The target is protein TusB: MSTLHIFSKPLAYYDSTQLENIIKDTDKVLLVGDACYAAKQYMQLNDSLLLLLEDAHARAIKLSLGQTLINYDEFVALTLSTNQSITW

The starting nanobody, numbered sequentially along its chain: AVQLQASGGGFVQPGGSLRLSCAASGFTFSNNNFGWFRQAPGKEREFVSYISLIGLSTYYADSVKGRFTISRDNSKNTVYLQMNSLRAEDTATYYCAKIFYFDSSTGTPYYVYWGQGTQVTVSS

Modelled complex:
Amino acid sequence: MSTLHIFSKPLAYYDSTQLENIIKDTDKVLLVGDACYAAKQYMQLNDSLLLLLEDAHARAIKLSLGQTLINYDEFVALTLSTNQSITW
Amino acid sequence: AVQLQASGGGFVQPGGSLRLSCAASGFTFSNNNFGWFRQAPGKEREFVSYISLIGLSTYYADSVKGRFTISRDNSKNTVYLQMNSLRAEDTATYYCAKIFYFDSSTGTPYYVYWGQGTQVTVSS
């Protein structure tokens, strides 16, 4: 059972206590848009993040070992392969 | 710390088979793409095979297609390379790697983090 969590805003926009209770270790976390700027902070919620390639490149995000880029086709495939998706 | 440890290399006769394993630690295995690369003495490291974090998308260099099979077992945090019908030109050090991005339209890996290698020697 897995959930894909999609974030588009900086982590400070959200209630971190709620996120910690909802995001499970088996879930996947994808950063899109401006959330990519907060990739370092999002590592506190999940030590292995997915970032949308186009959004991360447009923002010149410096990657770290806990991060992986996916393109749009892979994003679509991921939404189809998880049990549910939540856009925050 | 992220670690990728390749094993299972050895000496084998032409036409033989070997199965390489890559134990991965220090990150969430299921959220990562992996691949195999190899380097023969005096040559540049070359791409061999790719497997996506989704587990359904694979890619092979033309030189190994039909002979090598990449797979992964998320429950064991391990990537495998089954090598069949081995040839002398397959002699190389084989490296497993984390691939941050793979462009399947061109067969090109980008932003690669290398593990330690294992030697494969194919000789009669």

All structures and binding outcomes here are model predictions, and experiments might show something different.

Round 1 tries N31F in CDR1. Binder N31 hydrogen-bonds to target K28 and the S48 backbone, rests against S48, and bonds to target T68 through its own backbone. It seems from the prediction that the N31F variant binds less strongly than the starting design, which remains the current lead. The model cannot place the variant reliably. A phenyl ring cannot replace the amide's hydrogen bonds, and it may be too bulky for this polar spot.

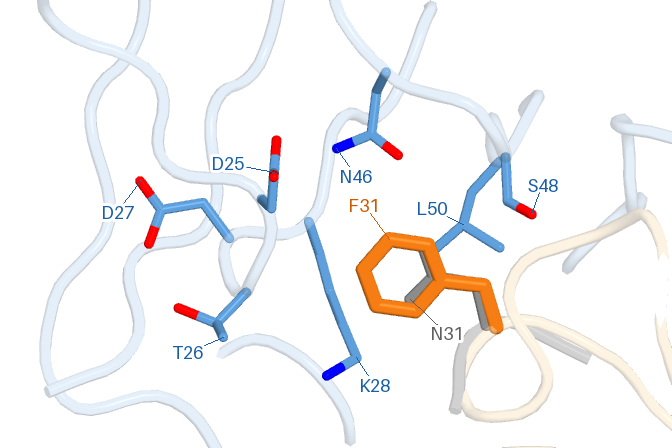
N31F near target K28, S48 and L50, with the old side chain gray, the new one orange and target residues blue. Here and below, any dashes link polar atoms that lie close in one sampled model; the text counts only contacts that most of the models share.

Round 2 tries L53F in CDR2, where the binder's leucine only grazes target L50, T68 and I70. The way I see it, L53F is a predicted gain for binding, and the variant becomes the current lead. F53 settles against target L50, so the larger ring probably reaches a hydrophobic surface that leucine leaves mostly uncovered.

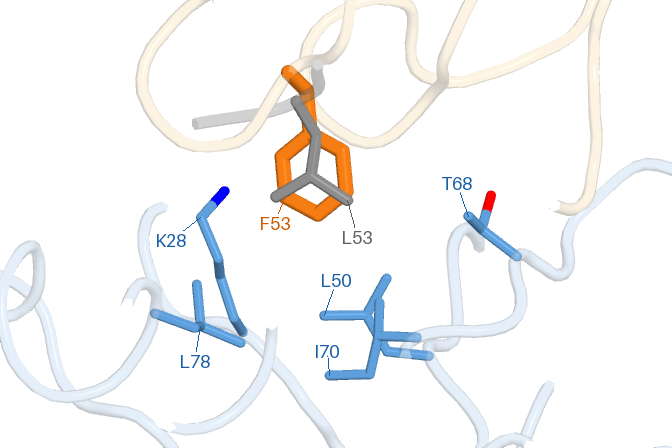
Binder L53F beside target L50, T68, I70 and L78.

Round 3 combines F53L with Y101N in CDR3. Binder F53 leans on target L50, while Y101 lies against target L53, L69 and N71 and hydrogen-bonds to N71. For this variant, the computed strength of binding shrinks sharply, and the lead stands. No dependable bound arrangement emerges. The drop exceeds what undoing round 2 should cost, which suggests that asparagine is too small and polar to replace the tyrosine.

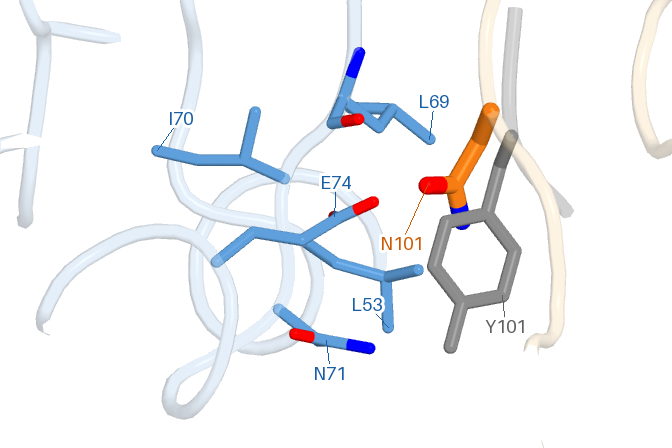
Y101N among target L53, L69 and N71.

Round 4 tries K98N in CDR3. Binder K98 lies along target L65 and hydrogen-bonds to target T68 and the Q67 backbone. My annotation for K98N reads "probably a far worse binder, as modelled", and the lead is unchanged. The variant's position on TusB is uncertain. Asparagine is likely too short to both cover the leucine and reach those polar partners.

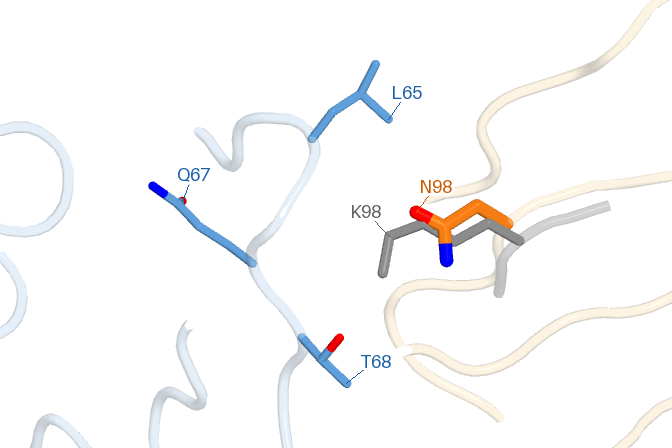
K98N beside target L65, Q67 and T68.

Round 5 pairs N33R with K98F. Binder N33 only brushes target T68, and K98 engages target L65, Q67 and T68. Once both substitutions are introduced, the nanobody is predicted to become a much weaker binder, so neither is kept. The model finds no convincing complex. Phenylalanine lacks lysine's hydrogen-bonding tip, a plausible cause, although the arginine could also contribute.

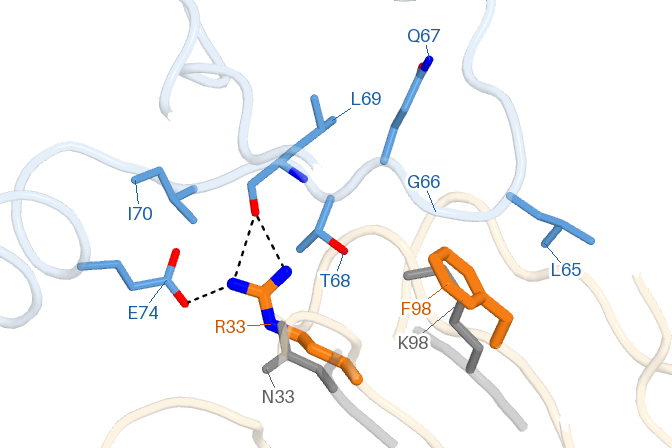
K98F and N33R near target L65, Q67, T68 and I70.

Round 6 pairs S30Q with K98L. Binder S30 has no lasting target contact, while K98 again starts out against target L65, Q67 and T68. It seems that this variant binds far less strongly than the current lead in the model, and it is dropped. Its contacts cannot be read with confidence. Leucine keeps some hydrocarbon but gives up the amine, which fits the earlier losses at 98 without clearing S30Q of blame.

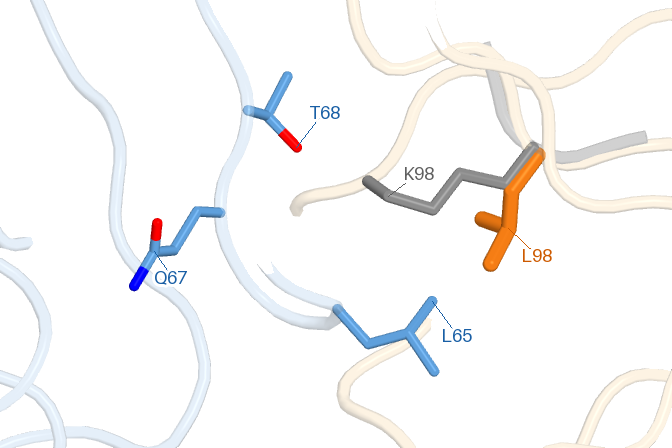
K98L next to target L65, Q67 and T68.

Round 7 combines S30Y and Y101L. Binder S30 has no regular partner, whereas Y101 covers target L53 and L69 and both touches and hydrogen-bonds to target N71. As I read the prediction, the pair is a large loss for binding, and the lead stays. No reliable docking results. Together with round 3, this hints that position 101 needs a broad aromatic side chain, though neither round changes it alone.

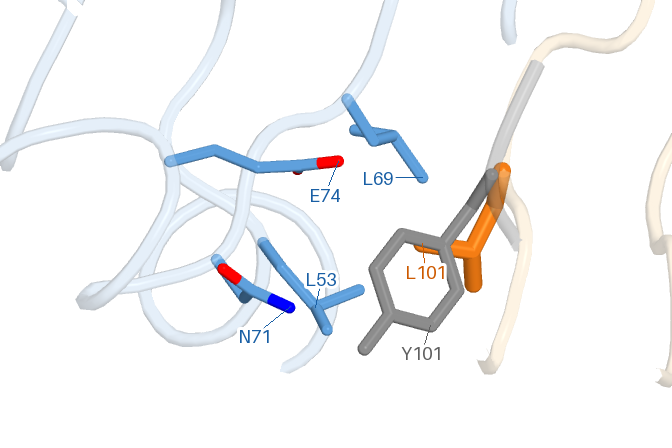
Y101L with target L53, L69, N71 and E74.

Round 8 tries F53Y, adding a hydroxyl to the binder ring that rests on target L50. For the F53Y variant, the expected strength of binding shrinks greatly, so phenylalanine stays. The model offers no trustworthy placement to explain this. One possibility is that the hydroxyl is costly to bury against a nonpolar patch.

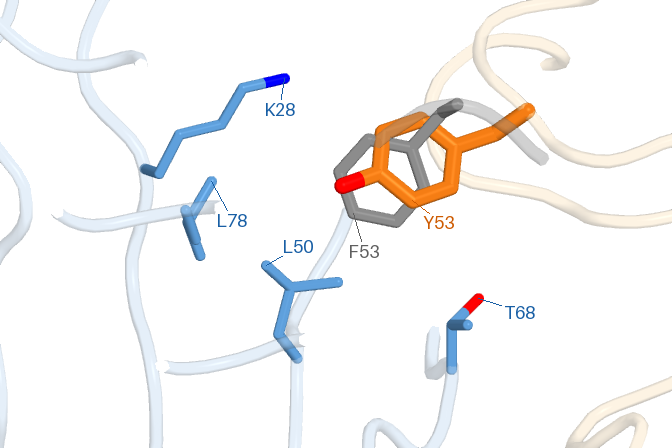
F53Y near target K28, L50, T68 and L78.

Round 9 brings N33H in CDR1 and Y111E in CDR3. Binder N33 skims target T68, while Y111 hydrogen-bonds to target H57 and lies against H57, L63 and L69. I annotate this prediction as probably a better binder, and both substitutions enter the lead.

H33 presses on target T68 and hydrogen-bonds to the L69 backbone, while E111 hardly reaches target L63. Binder S30 gains a bond to target K28, N31 meets target L50, and F53 shifts from L50 to target E74. Binder I54 leaves E74, and Y101 loses its bond to target N71. Histidine's grip on the target strand may outweigh these losses, but the two substitutions cannot be separated here.

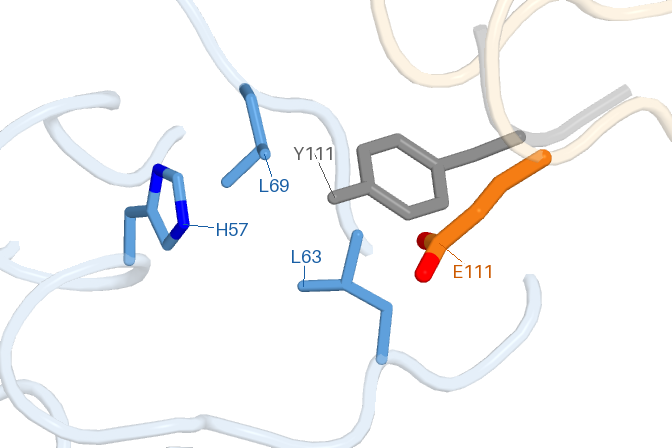
Y111E beside target H57, L63 and L69.

Round 10 tries Y110E in CDR3, where the tyrosine makes no consistent contact with TusB. With Y110E introduced, the nanobody becomes a tighter binder in the model, and this is now the current lead. E110 hydrogen-bonds to target H57, the helix residue that binder Y111 used to engage. A carboxylate suits a histidine donor, which probably explains the gain.

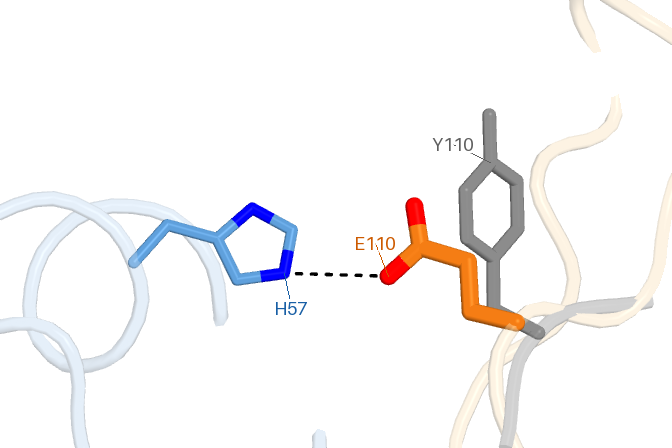
Y110E next to target H57.

Round 11 makes I99L and V112I, at CDR3 positions that lack any persistent target contact. It seems that the variant binds more strongly than the current lead, as computed, and both substitutions carry forward. Neither new side chain engages TusB steadily, but binder Y101 regains its packing and hydrogen bond with target N71. Direct contacts do not explain the gain, so a subtle reshaping of the loop is my guess.

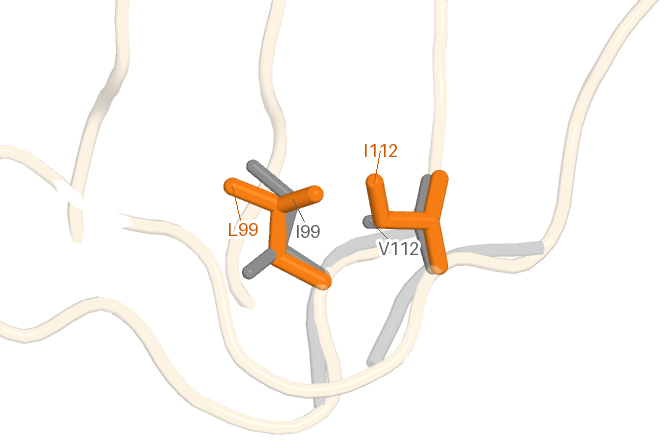
I99L and V112I, with no target residue close enough to draw.

Round 12 combines L56D in CDR2 with E111Y. Binder L56 just reaches target A77, and E111 just reaches target L63. The way I see it, the pair is a predicted loss for binding, and the lead holds. D56 stays at the fringe of A77, while Y111 sits against L63. Binder T28 bonds to target D47, and binder F53 and I54 pick up target L50 and L78, respectively. These added contacts do not account for the decline, and either substitution could be responsible.

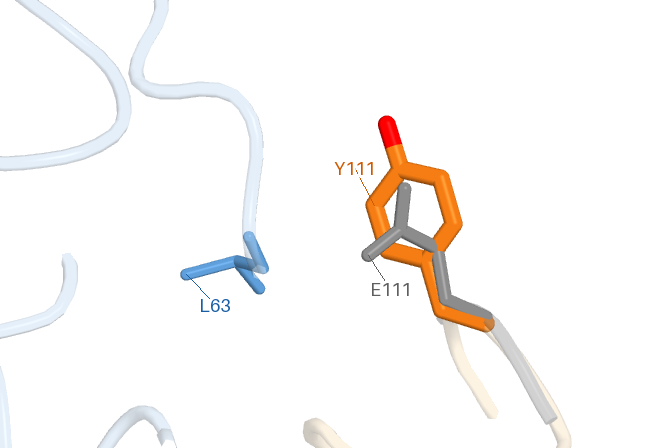
E111Y beside target L63.

Round 13 tries F100N in CDR3. Binder F100 spreads over the target loop at L63, S64 and L65, and its backbone hydrogen-bonds to that of target L69. For the F100N variant, modelled binding strength shrinks steeply, so F100 is retained.

N100 keeps the backbone bond and the L63 contact but lets go of S64 and L65. Binder K98 trades its bonds to target Q67 and T68 for a bond to the L65 backbone, and Y101 loses its bond to target N71. The ring appears both to cover the loop and to hold its neighbours in position.

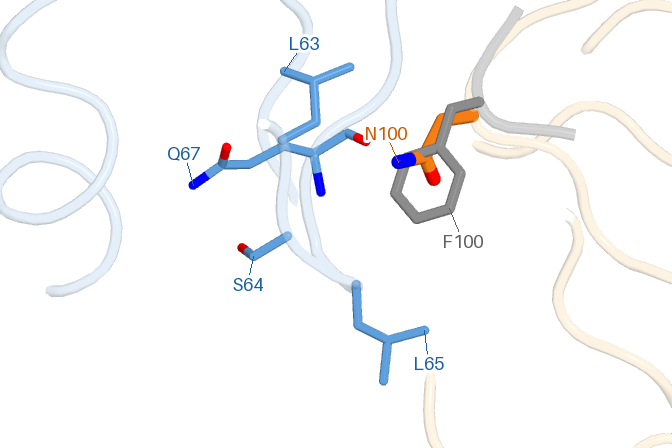
F100N against target L63, S64, L65 and Q67.

Round 14 tries E110L, replacing the binder glutamate that hydrogen-bonds to target H57. My note on the E110L prediction is "probably a worse binder", and the glutamate stays. L110 makes only glancing contact with target H57 and L69. With glutamate ahead of both tyrosine and leucine, the polar interaction looks like what matters here.

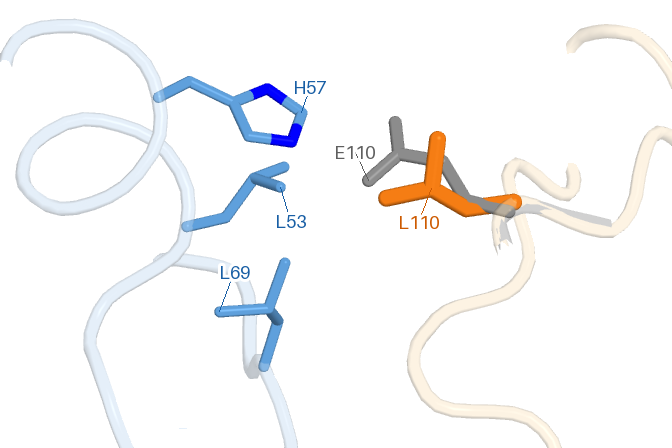
E110L near target L53, H57 and L69.

Round 15 combines F53Y and F100I. Binder F53 now nestles among target I70, E74 and L78, while F100 covers target L63 to L65 and pairs its backbone with L69. Once these substitutions are in, the nanobody is expected to be a far weaker binder, and the lead stands.

Y53 keeps the same neighbours and adds a bond to the E74 backbone. I100 touches L63 and L69 and keeps the backbone pairing, but leaves S64 and L65. Binder T28 also bonds to target D47, and binder K98 and Y113 bond to the L65 backbone. The extra hydrogen bonds apparently do not compensate. Lost loop coverage may matter, but F53Y was already damaging by itself.

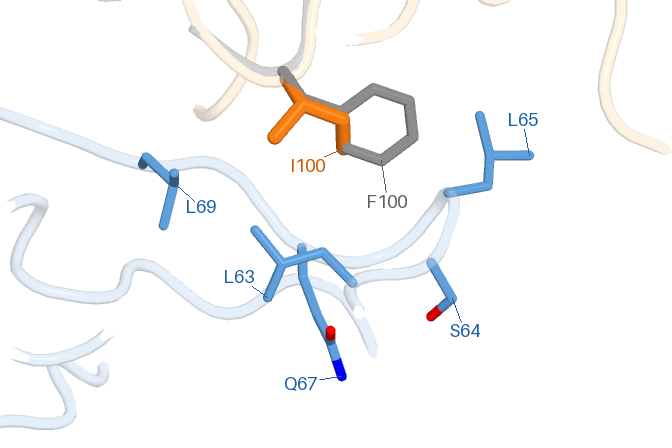
F100I among target L63, S64, L65 and L69.

Round 16 pairs T28H with H33F in CDR1. Binder T28 rests on target S48, and H33 contacts target T68 and bonds to the L69 backbone. It seems from the model that this variant binds much less strongly than the current lead, so it is set aside.

H28 still meets S48, while F33 touches target T68 and I70 without the hydrogen bond. Binder F53 and I54 gain target L50 and E74, respectively. However, binder S30 loses its bond to target K28, and N31 loses both L50 and its bond to the S48 backbone. A disrupted polar network in CDR1 is the likely cause, though either substitution might trigger it.

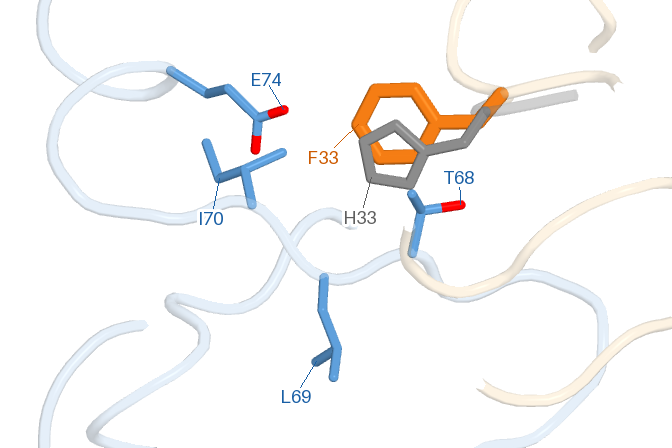
H33F beside target T68, L69, I70 and E74.

The best design is the round 11 lead, carrying N33H, L53F, I99L, Y110E, Y111E and V112I. It is predicted to bind far better than the start, with a confidently modelled interface.

Its sequence: AVQLQASGGGFVQPGGSLRLSCAASGFTFSNNHFGWFRQAPGKEREFVSYISFIGLSTYYADSVKGRFTISRDNSKNTVYLQMNSLRAEDTATYYCAKLFYFDSSTGTPEEIYWGQGTQVTVSS

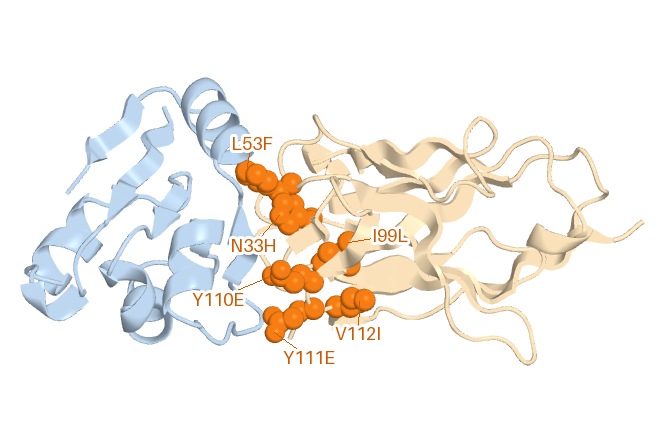
The final complex, with TusB pale blue, the binder pale orange and side chains that differ from the start as orange spheres.

Against TusB, the predictions favor hydrogen bonds along the target's Q67 to L69 strand, flanked by aromatic packing. In the binder's CDR3, that means a long, amine-tipped K98 for target Q67 and T68, F100 over the target's L63 to L65 loop, probably Y101 against target L53, L69 and N71, and an acidic E110 facing target H57. In CDR2, they favor phenylalanine at 53, against target I70, E74 and L78. In CDR1, they favor polar side chains, with N31 toward target K28 and S48 and probably H33 toward the target L69 backbone. Binder L99, E111 and I112 belong to favored pairs, but their individual value is unresolved.

The predictions argue against a hydroxyl on the binder's ring at 53, smaller side chains at 100 or 101, any tested replacement of K98, and hydrophobic residues at 31, 110 and possibly 33. Extra contacts elsewhere do not by themselves signal a better design.